Biochemist: The target is an acyl-CoA thioesterase from a Leptospiraceae bacterium.

Target sequence: MEYSNLNQKILRSEHRIRFSECDAFGHMNNALYLSHFIETRTAQLRDTHGFDAFEQGKTTGRNWVVQDTRIRYFFPAQLNKLVTTETRLLEFDRNTLRPEGLMYDYTTGRLHALVWFRLSYVDLERGRPARHEPEFLSLVESLLDDSPELERDDFEKRIKQIQSEGRAPVAIAS

Starting minibinder: SRLRRYVANLLDFSAGIPASVVQRLAERVRPVPPSEIIVRLTPEGDSFAVRARVRAEDGTESEVAFRVSEDNPRAEAEAED

Here is the predicted structure of the unmutated complex.
């Protein structure tokens, strides 16, 4: 199986779980998963596609706000473990984006969390919905994971799909 | 200014659900860890209506509803059974 940089629809990066992110038992705080997913996808889009949502807000006066969130917690991410965070775009339209985030142990592939967000594009000055700019829609069309097998509508079915797929261990030398 | 504070609040929600909300939801199901959290944010004029539900690993559920605005940025949550 190949997870090359040539497949720019699924973005991946690694994060080591830090002491400041954990509770007294060494488990990542449940709230910090959510900020991690948002910040990680923001960085992944900047690093992979040159898209910076903060700069978007400065130049257009528009940005995305989280309208809906659904997160499932599996095995707790633990202090000092390296995790992989994968993100992809499940769906979009003229006003919204629905990204997915998946966190798992870098070495073993053990699942930690799955999140679905719905983001609404908003005129920040007016606080009202806005349509995506044409240039952005071209990027979003290239980001959409349009795989026919991908469960994009039913969160529980998506969890079962992910659990059945398994994840290849990361090679030590790579 | 008022615009700057509004943008700061918006960016905090754009980084995800405020930590205090998640902690409050998790507390409603203690000692059992939360297994799932669902939050819906709906714009209502100069504020946001927030509805949130937590499910614990043993299947118990709790809900809260509250509003966030420039006048009430910390948000007061009401428990719903």

Structural biologist: All the structures and binding changes here are computed predictions, not laboratory measurements.

Biochemist: Is predicted binding lost with p.Ala15Ile + p.Ile37Val in the binder?

Structural biologist: No, the prediction is a gain. In the binder's second helix, Ala15 only grazes target Ile38, whereas Ile15 reaches target Phe54 and Asn63. On the binder's first strand, Val37 keeps the backbone hydrogen bond to target Ile71 and the contact with Tyr73. Binder Pro31 and Pro33 also settle against that tyrosine. The added hydrophobic bulk at 15 may help, though this trial cannot separate the substitutions. The pair becomes the incumbent, the design on which the next trial builds.

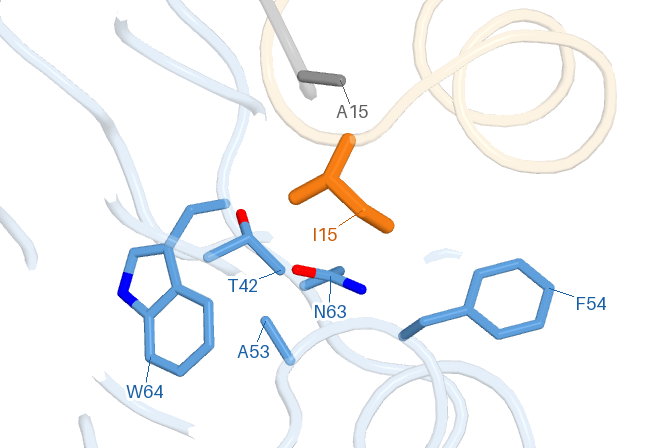
The p.Ala15Ile site near target Phe54 and Asn63, with the old binder laid onto the new pose, the old side chain gray, the new one orange and target residues blue. In every panel, a dashed line is a polar contact in that particular model; the text goes by what most predictions agree on, which may be fewer bonds.

Biochemist: What's p.Val22Phe likely to do to predicted binding?

Structural biologist: Likely diminish it sharply. Binder Val22, in the same helix, rests against target Ala31. Phenylalanine reaches target Leu34 too, but the pose shifts and binder Pro31 and Pro33 lose their contacts. The ring seems too bulky to fit without moving the binder.

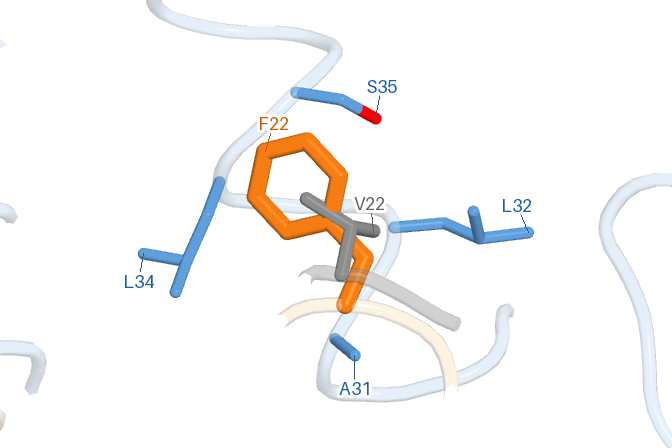
The p.Val22Phe site beside target Ala31 and Leu34.

Biochemist: Is predicted binding lower or higher after p.Leu25Ile + p.Glu36Tyr?

Structural biologist: Far lower. In the incumbent, helical Leu25 skims target Asn30, Ala31 and Leu34, while binder Glu36 forms salt bridges with target Arg70 and Arg72. The variant cannot be placed reliably, so its contacts are unknown. Removing the charge facing those arginines is a plausible cause, but the helix substitution may contribute.

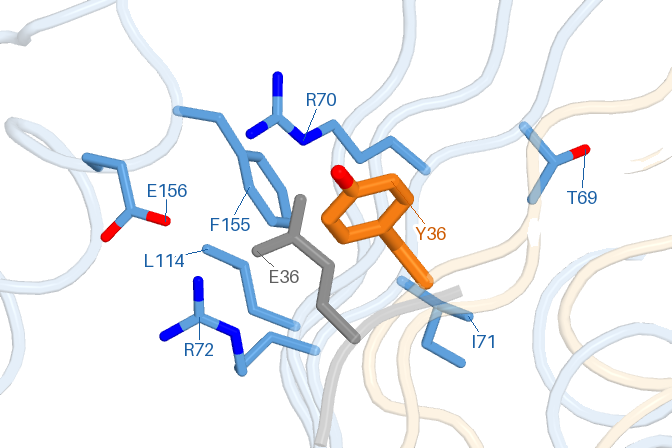
The p.Glu36Tyr site near target Arg70 and Arg72, with the variant laid onto the earlier design's pose.

Biochemist: Is binding expected to suffer with p.Pro34Phe?

Structural biologist: Yes, severely. Binder Pro34 sits in the loop before the first strand, only brushing target Tyr73 and Phe74. No dependable pose emerges with phenylalanine. Such light contacts don't explain the loss; perhaps proline's rigidity positions the strand.

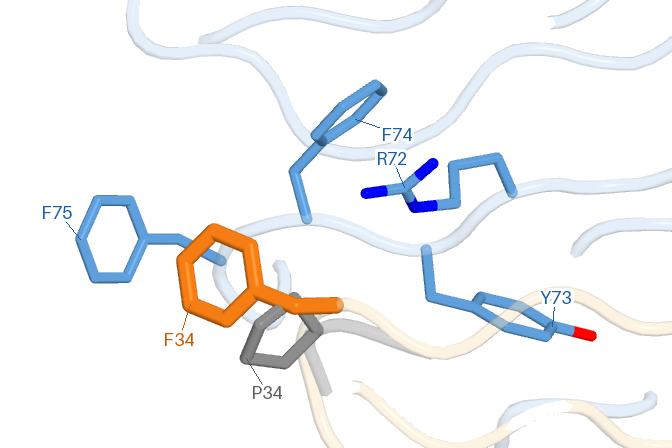
The p.Pro34Phe site beside target Tyr73 and Phe74.

Biochemist: What's p.Pro18Phe expected to do to binding?

Structural biologist: It's predicted to enhance it. Binder Pro18 has no consistent target contact, while Phe18 lies against target Val66, Asp68 and Thr69. The pose shifts: binder Gly16 and Ile17 let go of target Val66, and binder Ser14 now hydrogen-bonds to its backbone. Binder Leu11 meets target Ile38 and forms a backbone hydrogen bond with Trp64. Both the added nonpolar surface and the removal of a proline from the helix could help. This becomes the incumbent.

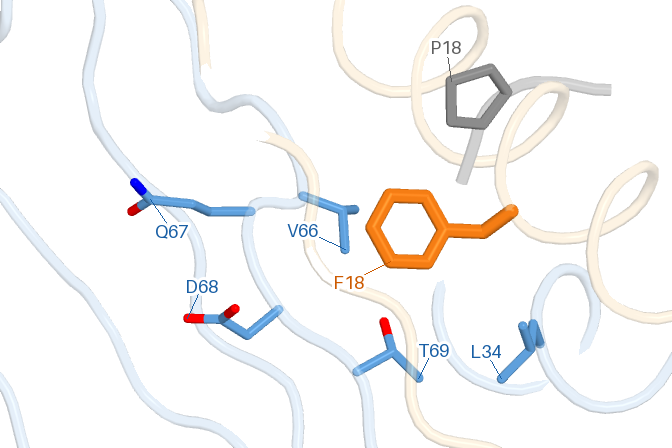
The p.Pro18Phe site near target Val66, Asp68 and Thr69, with the old binder laid onto the new pose.

Biochemist: Does modelled binding come out lower or higher after p.Ile15Leu + p.Glu36Ile?

Structural biologist: Much lower. Binder Ile15 now lies against target Ser35 and Ile38, and leucine keeps only Ile38. Binder Ile36 still touches target Arg72 but cannot form glutamate's salt bridges. A new bridge between binder Arg55 and target Glu156 apparently doesn't compensate. Again I suspect the missing carboxylate, though it isn't the only change.

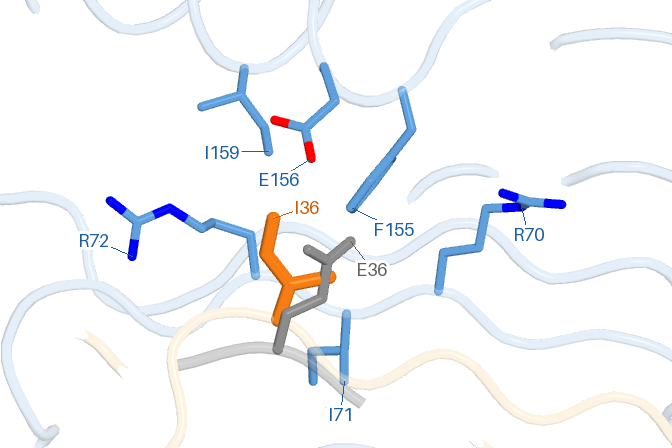
The p.Glu36Ile site beside target Arg70, Arg72 and Glu156.

Biochemist: Is binding lost with p.Leu10Ala + p.Val37Ala?

Structural biologist: No, it's predicted to be preserved, and the incumbent stays. Binder Leu10 sits against target Val65 and Val122, whereas alanine makes only glancing contacts. Binder Ala37 retains the hydrogen bond to target Ile71, which needs only backbone atoms. New contacts, including binder Ala8 with target Phe54 and binder Ile15 with target Phe117, may offset the lost packing.

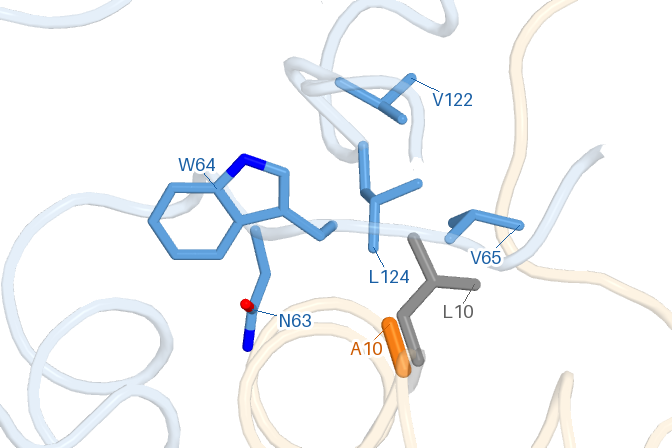
The p.Leu10Ala site near target Val65, Val122 and Leu124.

Biochemist: What's p.Val7Ile + p.Arg40His likely to do to computed binding?

Structural biologist: Likely nothing, so neither is kept. Binder loop residue 7 grazes target Leu124 either way. On the binder's strand, His40 replaces arginine's salt bridge to target Asp68 with a hydrogen bond, which suggests a polar partner may suffice there.

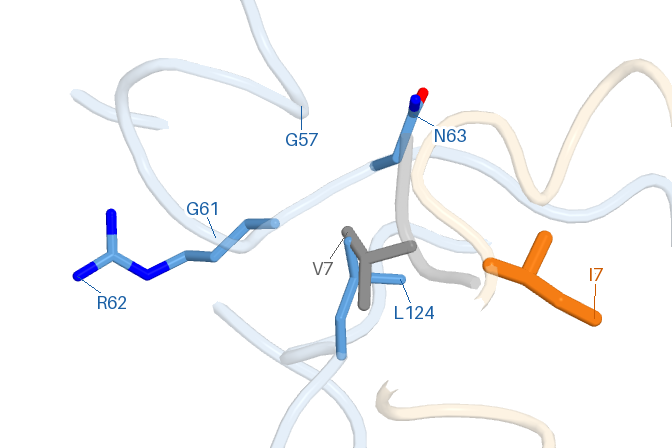
The p.Val7Ile site near target Asn63 and Leu124.

Biochemist: Should we expect lower or higher binding after p.Leu10Tyr + p.Leu11Ala?

Structural biologist: Expect it far lower. Binder residue 10 trades target Val65 and Val122 for Asn63 and Trp64. Binder Ala11 hardly reaches target Ile38 and loses leucine's packing and backbone bond with Trp64. Binder Ser14 and Phe18 also lose their holds on target Val66. The leucines may help seat the helix against the target's strand.

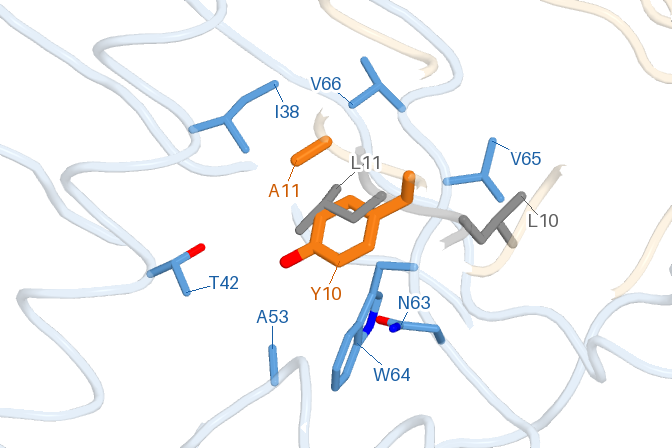
The p.Leu10Tyr + p.Leu11Ala sites near target Ile38, Trp64 and Val65.

Biochemist: Is predicted binding lost with p.Ser14Thr + p.Phe18Tyr?

Structural biologist: Yes, it declines steeply. The pose shifts, and binder residue 14 leaves target Val65 and Val66 for Ile38, giving up its hydrogen bond. Binder residue 18 moves from target Val66, Asp68 and Thr69 to Ala31 and Leu34, and binder Leu11 loses its backbone bond to target Trp64. Tyrosine's hydroxyl may be hard to accommodate where phenylalanine sits, but this trial alone cannot assign blame.

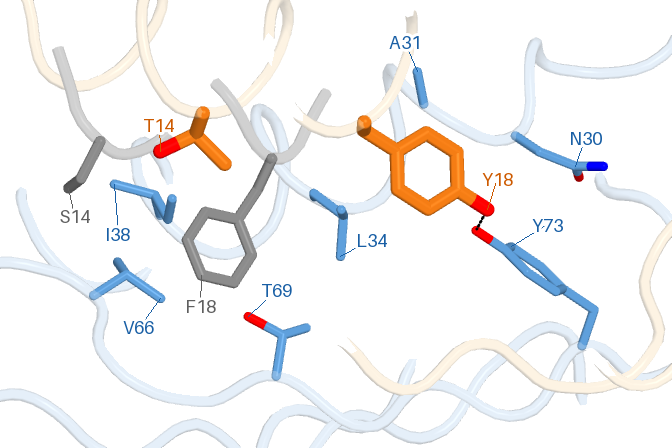
The p.Ser14Thr + p.Phe18Tyr sites near target Ala31, Leu34, Ile38 and Val66.

Biochemist: What's p.Glu36Asp likely to do?

Structural biologist: It's expected to weaken binding greatly. Binder Asp36 keeps the salt bridges to target Arg70 and Arg72 and remains near the like charge of Glu156, but loses glutamate's packing against the arginines. The hydrogen bond from binder Gln23 to target Asn29 also goes. Aspartate is a methylene shorter, so I infer that reach and packing matter here, and charge alone is insufficient.

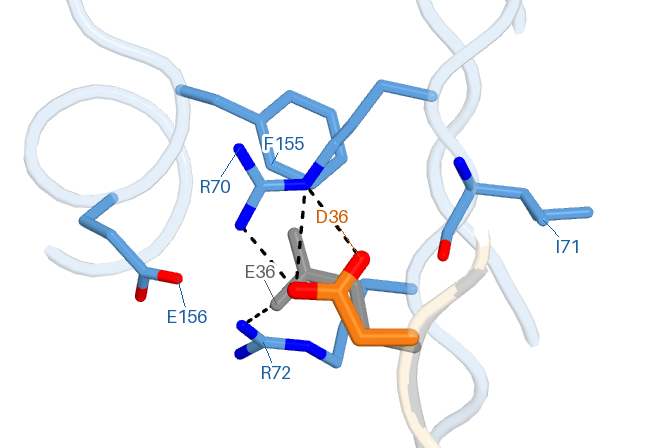
The p.Glu36Asp site beside target Arg70 and Arg72.

Biochemist: Is computed binding lower or higher after p.Leu41Phe?

Structural biologist: Much lower. Binder strand residue 41 keeps its backbone bond to target Gln67, but its packing moves from Gln67 to Val66. Binder Ser14 and Phe18 lose their hydrogen bond and packing with that valine, and binder Leu11 its bond to target Trp64. The ring appears to compete with the binder's own helix for space.

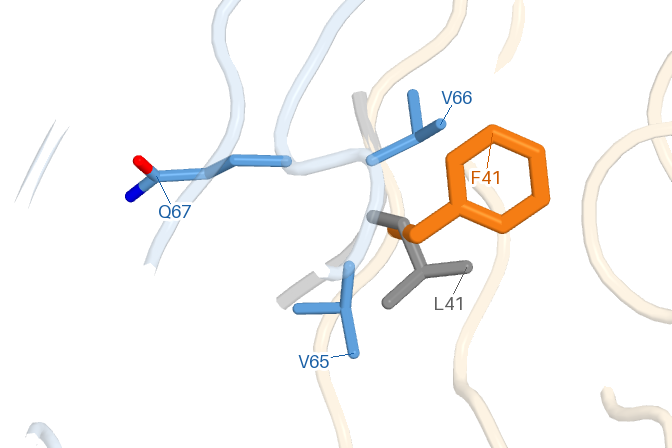
The p.Leu41Phe site beside target Val66 and Gln67.

Biochemist: Is binding predicted to fall with p.Val37Lys + p.Arg40Gln?

Structural biologist: Yes, a long way. The incumbent's Val37 pairs with the backbone of target Ile71, and its Arg40 bridges to target Asp68. The variant has no trustworthy pose to compare. Lysine may bring a charge into largely nonpolar surroundings, while glutamine cannot form a salt bridge, and either could matter.

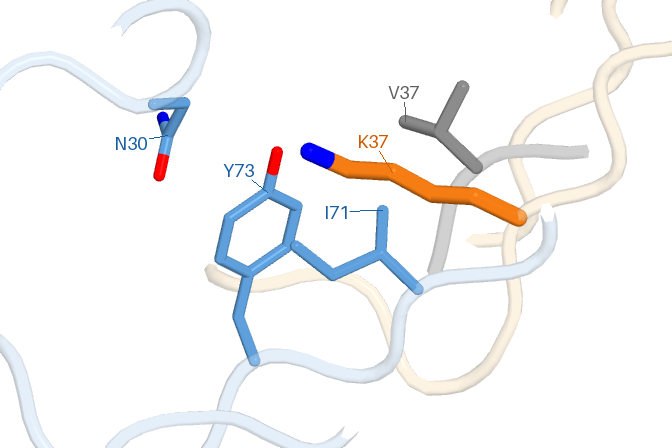
The p.Val37Lys site near target Ile71 and Tyr73, with the variant laid onto the earlier design's pose.

Biochemist: What's p.Leu10Glu likely to do to modelled binding?

Structural biologist: Likely diminish it. Binder Glu10 still touches target Val65 but no longer Val122, and neighbouring binder Leu11 loses its backbone bond to target Trp64. A carboxylate is probably a poor match for these valines, which offer nothing to replace the water it sheds.

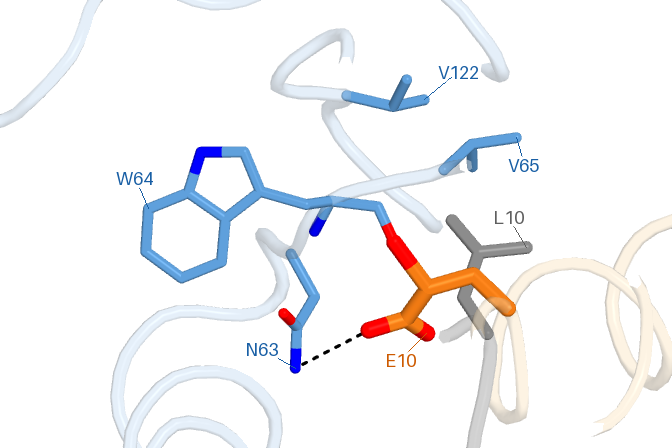
The p.Leu10Glu site near target Val65 and Val122.

Biochemist: Is predicted binding lower or higher after p.Ser14Thr + p.Phe18Val?

Structural biologist: Higher, and this becomes the incumbent. Binder Thr14 keeps serine's contacts with target Val65 and Val66, including the hydrogen bond. Binder Val18 keeps target Val66 and Thr69 and exchanges Asp68 for Leu34, a more natural hydrophobic partner. Binder Ile15 gains target Phe117, and binder Val22 gains target Leu34. This variant differs from p.Ser14Thr + p.Phe18Tyr only at 18, so valine is clearly favored over tyrosine there. Whether threonine itself helps is unresolved.

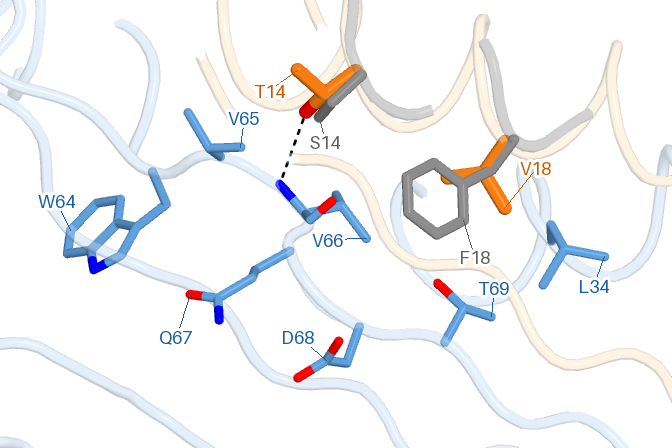
The p.Ser14Thr + p.Phe18Val sites near target Leu34, Val65, Val66 and Thr69.

Biochemist: Is binding lost with p.Ser47Ala?

Structural biologist: No, it's expected to hold steady. Binder residue 47, on the second strand, has no lasting target contact as either serine or alanine. A hydrogen bond appears between the backbone of binder Leu11 and target Asn63 without evident benefit, so the incumbent stays.

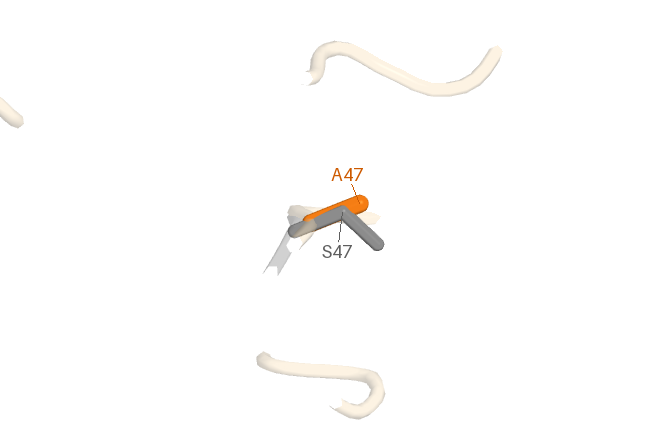
The p.Ser47Ala site, with no target residue close enough to be drawn.

Biochemist: How is p.Arg40Lys expected to affect binding?

Structural biologist: Likely not at all. Binder Lys40 forms a salt bridge with target Asp68 just as arginine does, so either positive group seems to serve. Arginine is retained.

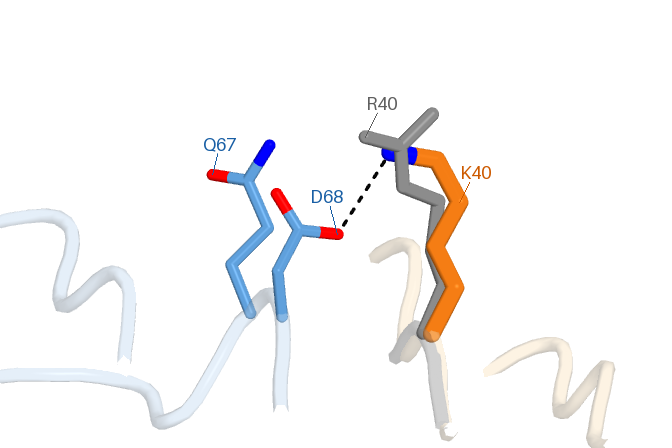
The p.Arg40Lys site beside target Gln67 and Asp68.

Biochemist: Is modelled binding lower or higher after p.Ser35Ala + p.Pro43Ile?

Structural biologist: Neither; essentially the same, and the pair is not kept. Binder residue 35 bonds to target Tyr73 through its backbone, which alanine preserves. Farther along that strand, Ile43 reaches target Val65 and Val122, where proline has no regular contact, yet the added packing brings no predicted gain.

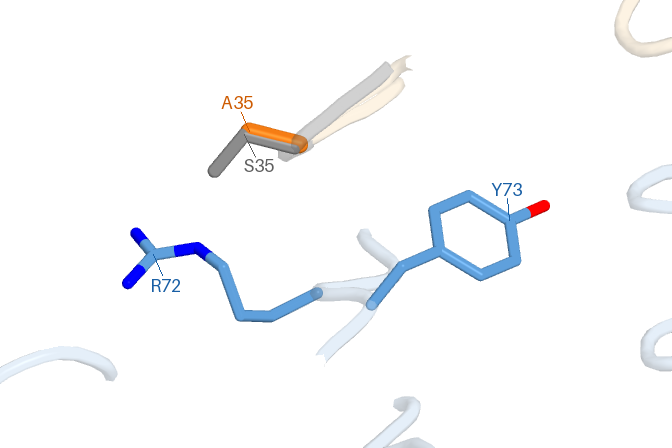
The p.Ser35Ala site beside target Arg72 and Tyr73.

Biochemist: Which design comes out best overall?

Structural biologist: The one carrying p.Ser14Thr + p.Ala15Ile + p.Pro18Val + p.Ile37Val, which is predicted to bind far better than the start, with a confidently modelled interface.

Final sequence: SRLRRYVANLLDFTIGIVASVVQRLAERVRPVPPSEVIVRLTPEGDSFAVRARVRAEDGTESEVAFRVSEDNPRAEAEAED

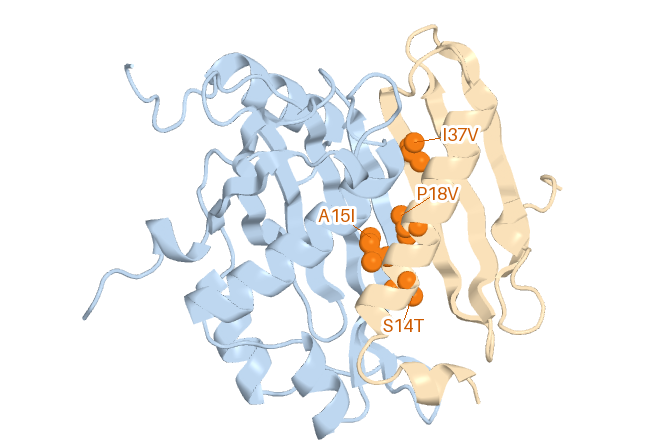
The whole final complex, with the target pale blue, the binder pale orange and the side chains that differ from the start as orange spheres.

Biochemist: So what does this target want from a binder?

Structural biologist: The predictions favor a strand and a helix working together. Binder residues 35, 37, 39 and 41 pair through their backbones with target Tyr73, Ile71, Thr69 and Gln67. Along that strand, the preference is for glutamate at 36, long enough to lie against target Arg70 and Arg72, and a positive or hydrogen-bonding side chain at 40 facing target Asp68.

In the helix, they favor moderately sized nonpolar side chains. Binder Leu10, Leu11, Ile15, Val18 and Val22 cover a surface that includes target Ala31, Leu34, Ile38, Val65 and Val66. The backbone of binder Leu11 bonds to target Trp64, and a small hydroxyl-bearing residue at binder position 14 bonds to the backbone of target Val66.

On the binder, they argue against phenylalanine at 22 or 41 or in place of Pro34, a negative charge at 10, and shortening Glu36. With Thr14 present, tyrosine at 18 is also disfavored. Less certainly, since they come from paired substitutions, the predictions warn against an uncharged residue at 36, alanine at 11 and lysine at 37.